# Recognition of a phage head-tail adaptor by a minibinder

The target is a phage head-tail adaptor from a Gammaproteobacteria bacterium.

Target sequence: MSFDALLIHICNIGALTQGVGDAYGLPAETFPASYTDQECRIMANAGKEVKVGAEVYISDWTLFLPDDITVDEQDRISNIRLRSDSTVIDAGTYEVIKVIPRSDGVDEHHKELALRKVD

Starting binder sequence: QSLEELQKKTDDFAQYIFDFLMEQYKEFLKDPSPENRKLMKSIKADLEDLARNFPFLKDQYEEFYEEYMANN

Backbone model:
């Protein structure tokens, strides 16, 4: 069985890009697509309840990517779907909080992303 | 990279995913709200699929399955 069989989801990746600010303003942030329908594997994180006022958010997602995908913290992940038929898993947009390269002792094997919802 | 090295990397990743799912299942089991039970059921399906595609995981899945049936 191949490595590709483990990547059962797809997502869009938007790379944080800071535009030119005006003379007295802050640079605009944009997230132009760096990858569309990128193969990945999403898994729910357990056990983290985050209270914001009276609301409780139950979990964030962990996303696995191939080692050759360029992604950095503060990038955006969106449009998470099943790879097989594009069934929506999550239509929202997530911020990449942490990128963990995982190694086999010689080369990077895959990337593990911690995600939290934005908007 | 040889085919043997690529297969080992693939098997190691499959084991890593299996172990990650097992840890998340255990965390959800500590607080089995209706939403967490839905995620536990999804995890069970994922582990089953992994064991189907990677036979070296079958014994581990069978141990999980017995525990799953005892708690659900």
């Amino acid at each position: 069985m191949s490595f590709d069989a483990l990547l059962i989801h797809i997502c869009n990746i938007g790379a944080l890009t800071q535009g030119v600010g005006d003379a007295y303003g802050l640079p605009a942030e944009t997230f132009p697509a760096s990858y569309t329908d990128q193969e990945c594997r999403i898994m729910a994180n357990a056990g983290k309840e985050v209270k914001v006022g009276a609301e409780v958010y139950i979990s964030d997602w962990t996303l696995f990517l191939p080692d050759d995908i360029t992604v950095d913290e503060q990038d955006r992940i969106s449009n998470i779907r099943l790879r097989s038929d594009s069934t929506v898993i999550d239509a929202g947009t997530y911020e990449v909080i942490k990128v963990i390269p995982r190694s086999d002792g010689v080369d990077e094997h895959h990337k593990e992303l911690a995600l939290r919802k934005v908007d | 990279q040889s085919l043997e090295e690529l297969q080992k990397k693939t098997d190691d990743f499959a084991q890593y995913i299996f172990d990650f799912l097992m840890e998340q299942y255990k965390e959800f089991l500590k607080d089995p709200s209706p939403e967490n039970r839905k995620l536990m059921k999804s995890i069970k399906a994922d582990l089953e699929d992994l064991a189907r595609n990677f036979p070296f995981l079958k014994d581990q899945y069978e141990e999980f399955y017995e525990e799953y049936m005892a708690n659900n």

All structures and changes in binding described here are predicted, not measured.

## 1. A14V and N53M

The first candidate mutates binder A14, which lies against target L6 from helix 1, and N53, which meets target M1 from helix 2. Predicted binding gets worse, so the starting design remains the parent sequence on which mutations are made. No reliable complex emerges. Branched valine may crowd L6, but the two mutations cannot be separated.

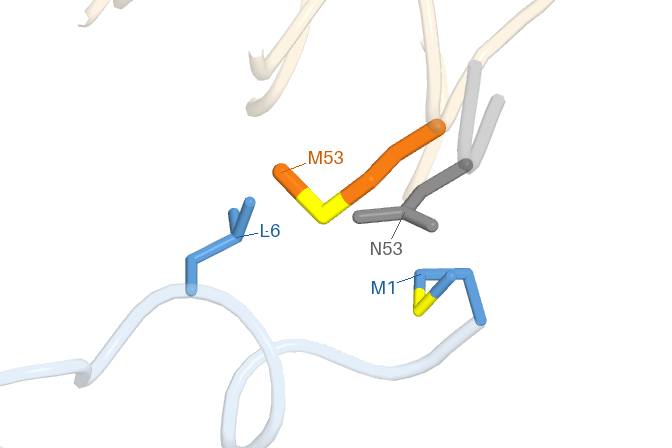
N53M beside target M1 and L6, with the old side chain gray, the new one orange and target residues blue. These views use one predicted model apiece and draw its polar contacts as dashes; a bond that most other predictions lack is treated as absent in the text.

## 2. E35M

Binder E35, in helix 2, has no lasting contact with the target. In the modelled complex, E35M is affinity-neutral and is not kept. Methionine also finds no partner, which probably explains why losing the charge matters little.

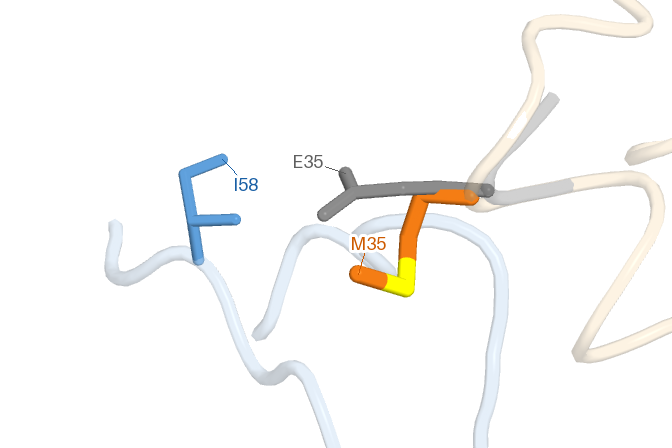
E35M with target I58.

## 3. Q7R and Y16M

In binder helix 1, Q7 hydrogen-bonds to the backbone of target M1, while Y16 rests against target F64 and H110 and hydrogen-bonds to R102 and E112. This form is predicted to perform worse than the parent sequence and is dropped. Its placement is uncertain. Methionine cannot reproduce tyrosine's hydrogen bonds, a plausible cost, though Q7R may contribute.

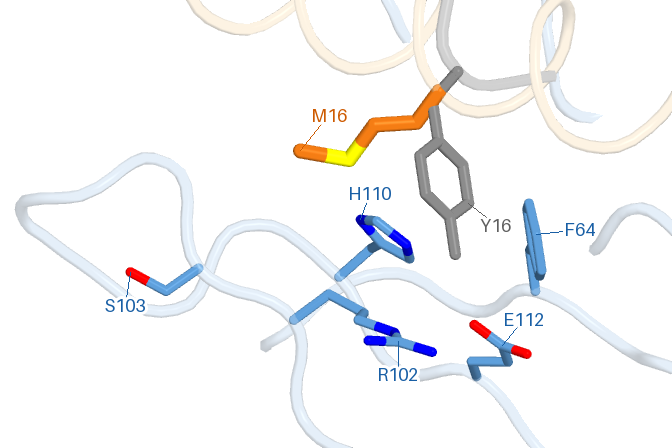
Y16M among target F64, R102, H110 and E112.

## 4. Q7R and F13Q

Q7R, at the bond to target M1, is now paired with a mutation of binder F13, whose ring touches target F3, L6, F64, H109 and H110. Computed binding stays where it was, and the parent sequence stands.

R7 makes no persistent contact, and binder T10 loses target F3. Q13 retains F3 and H109 and hydrogen-bonds to the latter's backbone and side chain, perhaps offsetting the lost nonpolar surface. That arginine is tolerated here points to Y16M as the likelier liability in candidate 3.

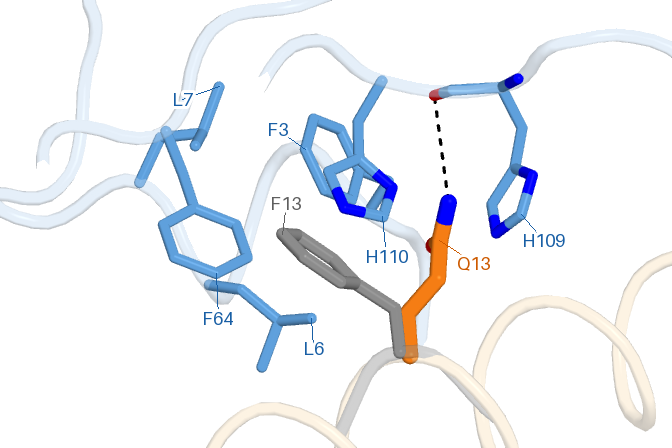
F13Q among target F3, L6, F64, H109 and H110.

## 5. E35I and L39Y

Both mutations fall in binder helix 2, where E35 is clear of the target and L39 touches target A44. The variant is affinity-neutral in the prediction and is set aside. I35 remains unengaged and Y39 still meets only A44, so the larger ring apparently adds little.

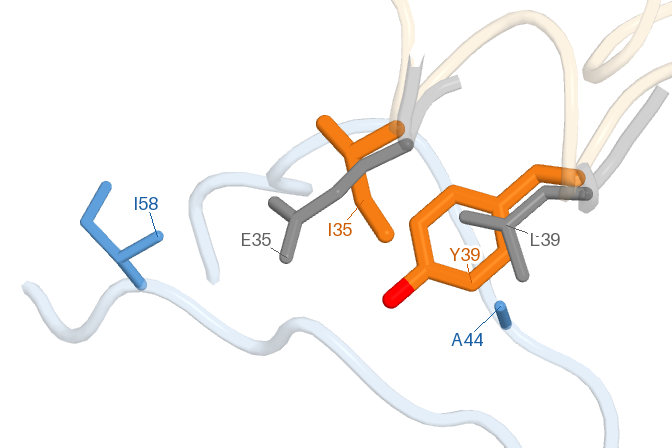
L39Y and E35I with target A44 and I58.

## 6. T10M and D46Y

Binder T10 sits against target S2 and F3, and D46, in helix 2, forms a salt bridge with target R41. Predicted performance falls below that of the parent sequence, which is retained. The model cannot place this candidate with confidence. Methionine may be too long for its site, and tyrosine gives up the charge pairing; either could be responsible.

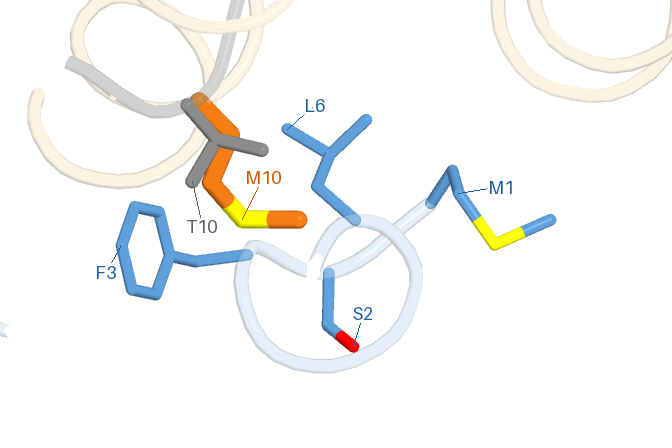
T10M beside target M1, S2, F3 and L6.

## 7. F20Y and E27D

Farther along binder helix 1, F20 contacts target M43 and T62, and E27 contacts A46. With these mutations, expected binding is essentially unchanged, and neither is adopted. Y20 keeps both neighbors and adds a hydrogen bond to T62, D27 still reaches A46, and binder T10 loses target F3. A new hydrogen bond may do little more than replace one with water.

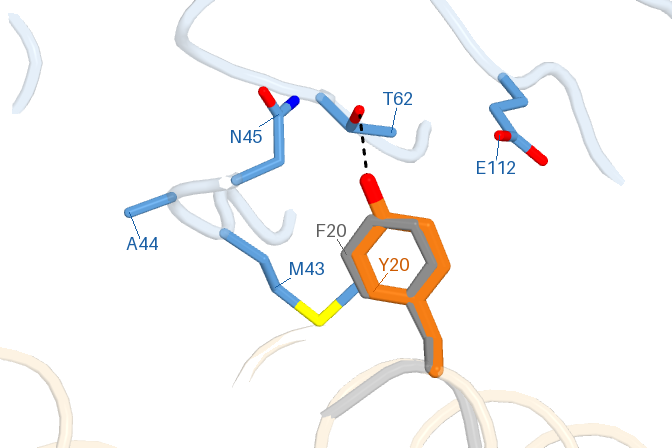
F20Y near target M43, T62 and E112.

## 8. K9T and A14F

Binder K9 lies along target H109 and hydrogen-bonds to it through its own backbone; A14 faces target L6. The pair is computed to reduce affinity and is discarded. No dependable arrangement is found. Phenylalanine, like valine, may overfill the space beside L6, although shortening residue 9 could also matter.

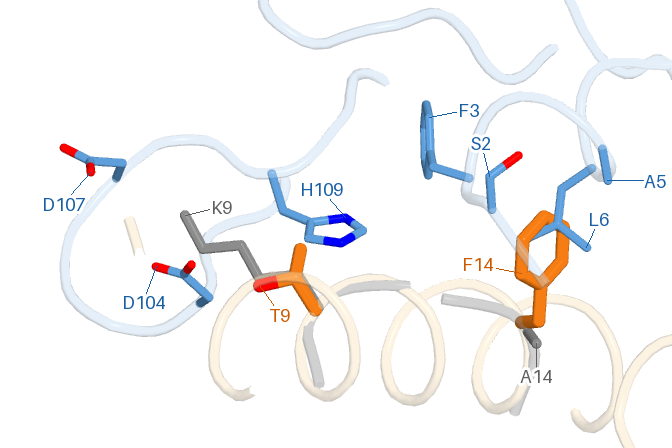
K9T and A14F with target F3, L6, D104, D107 and H109.

## 9. E35R and L50Q

In binder helix 2, E35 has no regular target partner and L50 only grazes target L6 and R41. This form is predicted to perform on a par with the parent sequence and is not retained. R35 stays free and Q50 is just as marginal, suggesting that neither position contributes much to recognition.

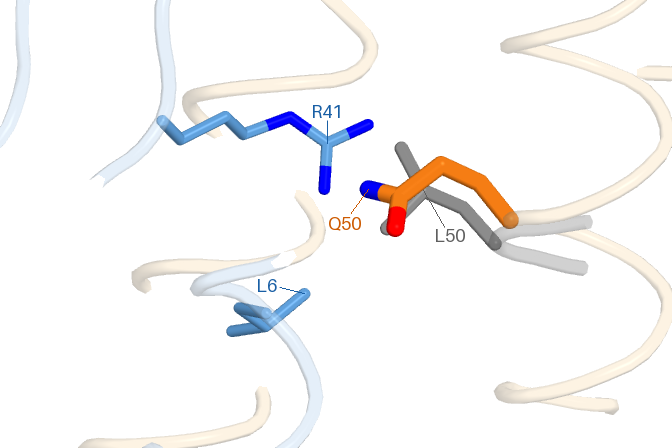
L50Q near target L6 and R41.

## 10. I17L and K38A

Binder I17 nestles against target L6, R41 and F64, whereas K38, in helix 2, does not engage the target. Modelled binding holds level, so the parent sequence stays. L17 exchanges R41 for M43, binder A14 loses target L6, and A38 gains nothing. Moving the side-chain branch seems to redistribute the packing without improving it.

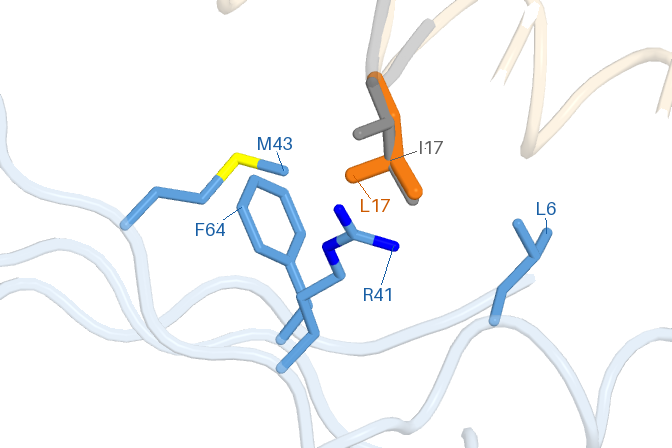
I17L among target L6, R41, M43 and F64.

## 11. K9N and E27T

These mutations alter binder K9, next to target H109, and E27, next to target A46. The variant is predicted to be affinity-neutral and is not carried forward. The binder, however, docks differently: N9 hydrogen-bonds to target R41, and T27 has no stable contact. The tie therefore says little about how these residues suit the original arrangement.

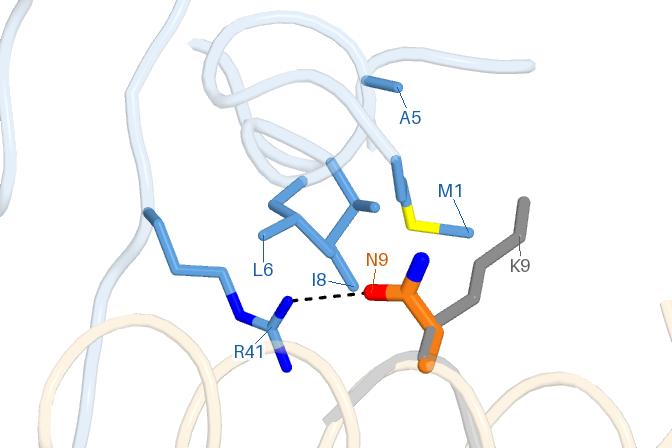
K9N with target M1, L6 and R41, the old binder laid onto the new pose.

## 12. F13Q

Alone this time, F13Q removes the binder ring that spans target F3, L6, F64, H109 and H110. Its computed performance matches that of the parent sequence, which stays in place. Q13 touches F3 and H109 and hydrogen-bonds to the H109 backbone. As in candidate 4, a well-placed amide appears able to compensate for a broad aromatic contact.

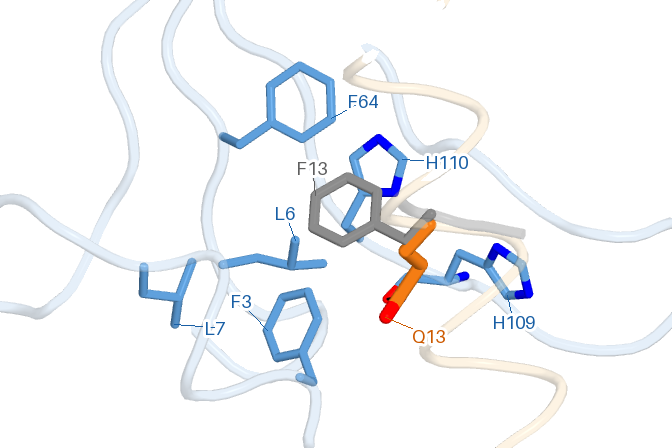
F13Q beside target F3, L6, F64, H109 and H110.

## 13. K9S and D31Q

Binder K9 contacts target H109, while D31 lies in a loop without a steady partner on the target. Here predicted binding weakens, and the candidate is dropped. Its position on the target is unresolved. Serine lacks lysine's reach and charge, making it the likelier cause, but an effect of D31Q on the loop cannot be excluded.

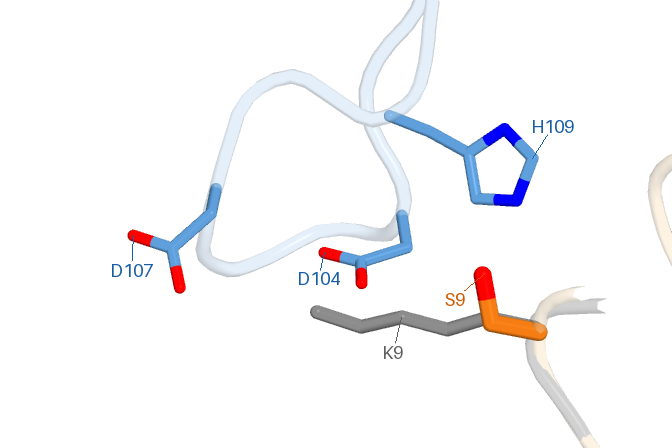
K9S near target D104, D107 and H109.

## 14. K9R and I17L

This candidate mutates binder K9, beside target H109, and I17, beside target L6, R41 and F64. The combination enhances predicted affinity and becomes the parent sequence.

R9 lies against target D104, V106 and H109 and forms salt bridges with D104 and D107. L17 adds M43 to its neighbors, while binder A14 loses its hold on target L6. Arginine's broad charged group suits this acidic loop. Since I17L was neutral alongside K38A, K9R probably leads the gain, though it is not tested alone.

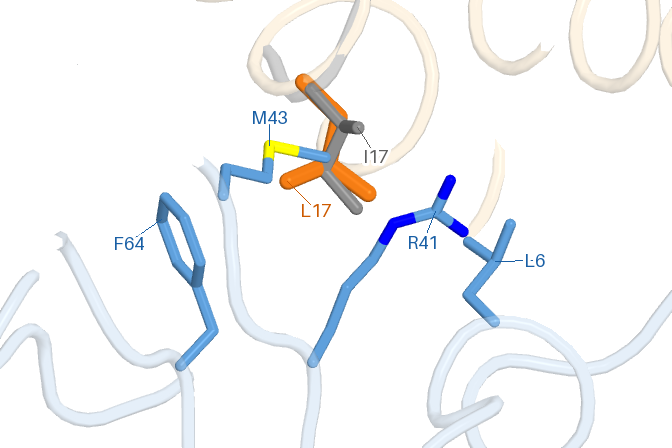
I17L against target L6, R41, M43 and F64.

## 15. T10A

In the new parent sequence, binder T10 contacts target S2 and F3 and hydrogen-bonds to the F3 backbone. The T10A form is predicted to outperform it and takes its place.

A10 keeps both neighbors without that bond. Binder R9 shifts, trading its salt bridges to target D104 and D107 for one to D67, and gaining contact with F3 and a backbone hydrogen bond to H109. Alanine is small and favors helices, so it may let helix 1 seat more comfortably.

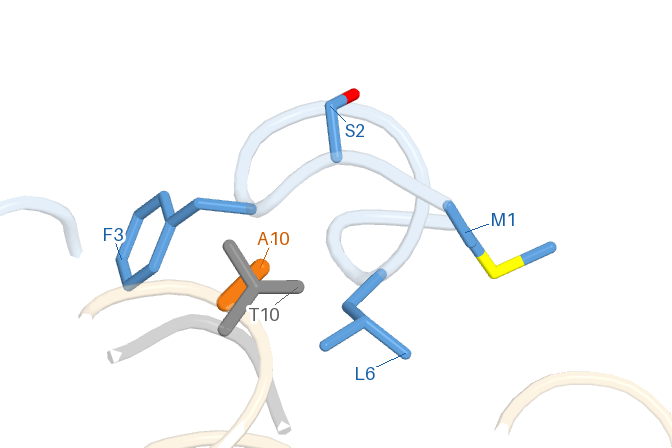
T10A beside target M1, S2, F3 and L6.

## 16. A14M

Binder A14 now only brushes target L6. With methionine there, predicted binding gets much worse, and alanine is retained. No credible complex results. This single mutation agrees with the valine and phenylalanine candidates: a light contact need not mean spare room, and larger side chains probably hold the helix off the target.

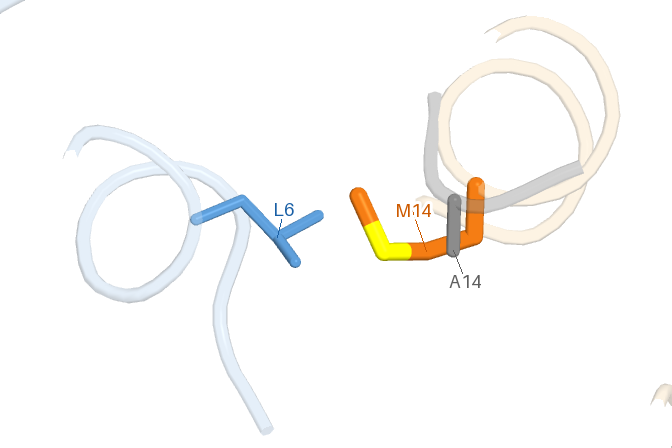
A14M next to target L6.

## 17. Y25F and I43H

Neither binder Y25, in helix 1, nor I43, in helix 2, touches the target consistently. Together the mutations are affinity-enhancing in the model, and both enter the parent sequence.

Binder H43 meets target A44 and hydrogen-bonds to its backbone, and binder F28 also reaches A44. F25 stays unengaged. Target H109 loses its contacts with binder D12 and F13 and its bond to the R9 backbone. Histidine's polar ring plausibly suits the exposed strand backbone, but Y25F could help indirectly.

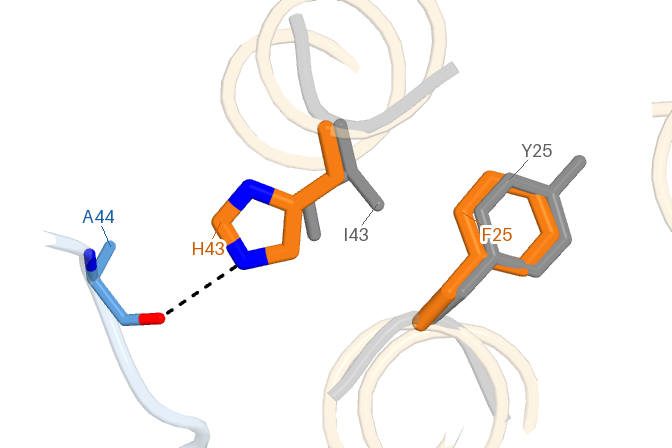
I43H and Y25F with target A44.

## 18. A10S and F13Y

Each mutation adds a hydroxyl: to binder A10, against target S2 and F3, and to F13, amid target F3, L6, L7, F64 and H110. This form is predicted to perform far worse than the parent sequence and is rejected. Its docking is uncertain. Earlier designs tolerate T10 and Q13, so polarity alone is a poor explanation. Tyrosine's extra length may not fit, though serine's share is unknown.

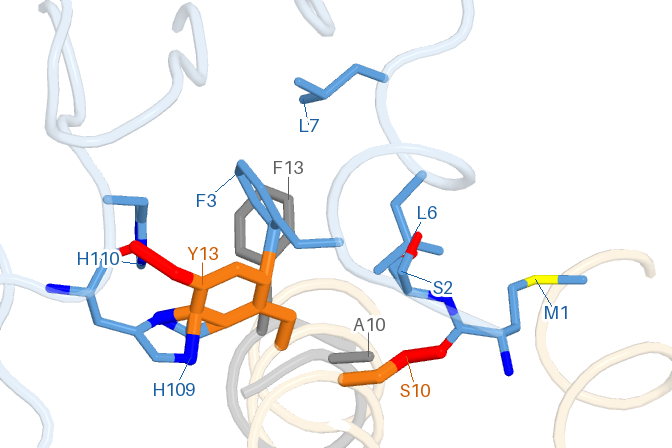
F13Y and A10S among target S2, F3, L6, L7 and H110.

## 19. Y16R and L21A

Binder Y16 contacts target F64, R102, H110 and E112, hydrogen-bonding to R102 and E112, and L21 touches target M43. When both are mutated, expected binding improves, and the pair is kept.

R16 forms a salt bridge with E112 despite the nearby positive charge of R102, while A21 only skims M43. Binder R9, D12 and F13 recover their lost interactions with target H109. Arginine, unlike methionine, offers E112 a polar partner, and the smaller A21 may help the helix settle; their contributions are not separated.

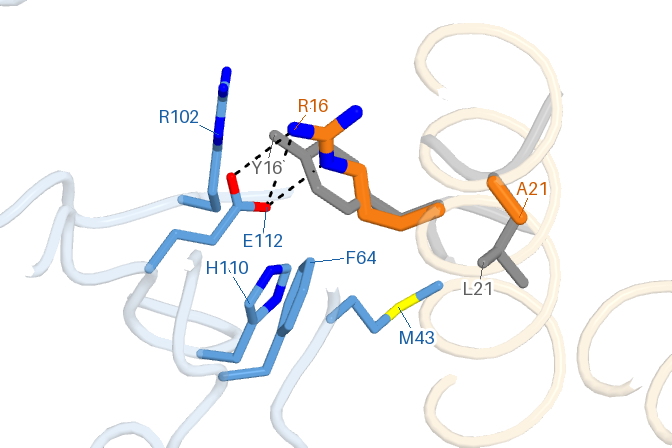
Y16R and L21A with target M43, F64, R102, H110 and E112.

## What the target asks of a binder

Candidate 19 is the best design overall, carrying K9R, T10A, Y16R, I17L, L21A, Y25F and I43H. Its interface is confidently modelled, and its predicted binding is far better than at the start.

Final binder sequence: QSLEELQKRADDFAQRLFDFAMEQFKEFLKDPSPENRKLMKSHKADLEDLARNFPFLKDQYEEFYEEYMANN

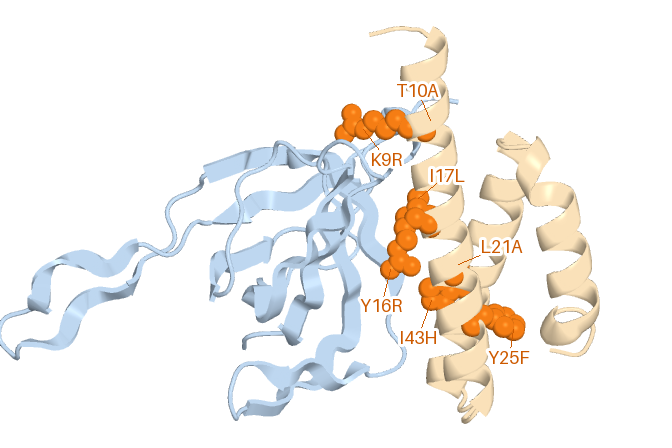
The final complex, with the target pale blue, the binder pale orange and side chains that differ from the start as orange spheres.

The predictions favor a helix that lays nonpolar side chains, binder F13, L17 and F20, across target F3, L6, M43 and F64. Glutamine is also tolerated at binder position 13, and tyrosine at 20. Positions 10 and 14, facing the target's N-terminal residues, do best with alanine.

Around this core, the favored design pairs charges: binder R9 with target D67, R16 with E112, and D46 with R41. Binder Q24 and H43 hydrogen-bond to the backbone of target A46 and A44, with binder F28 and L39 lying alongside. Several of these residues arrive in pairs or are never varied alone, so their individual worth remains an inference.

The clearest thing to avoid is bulk at binder position 14. Paired mutations also argue, less firmly, against serine or threonine at 9, methionine at 10 or 16, tyrosine at 46, and serine at 10 combined with tyrosine at 13. The substitutions tried at 35, 38 and 50, which have little or no target contact, bring no predicted gain.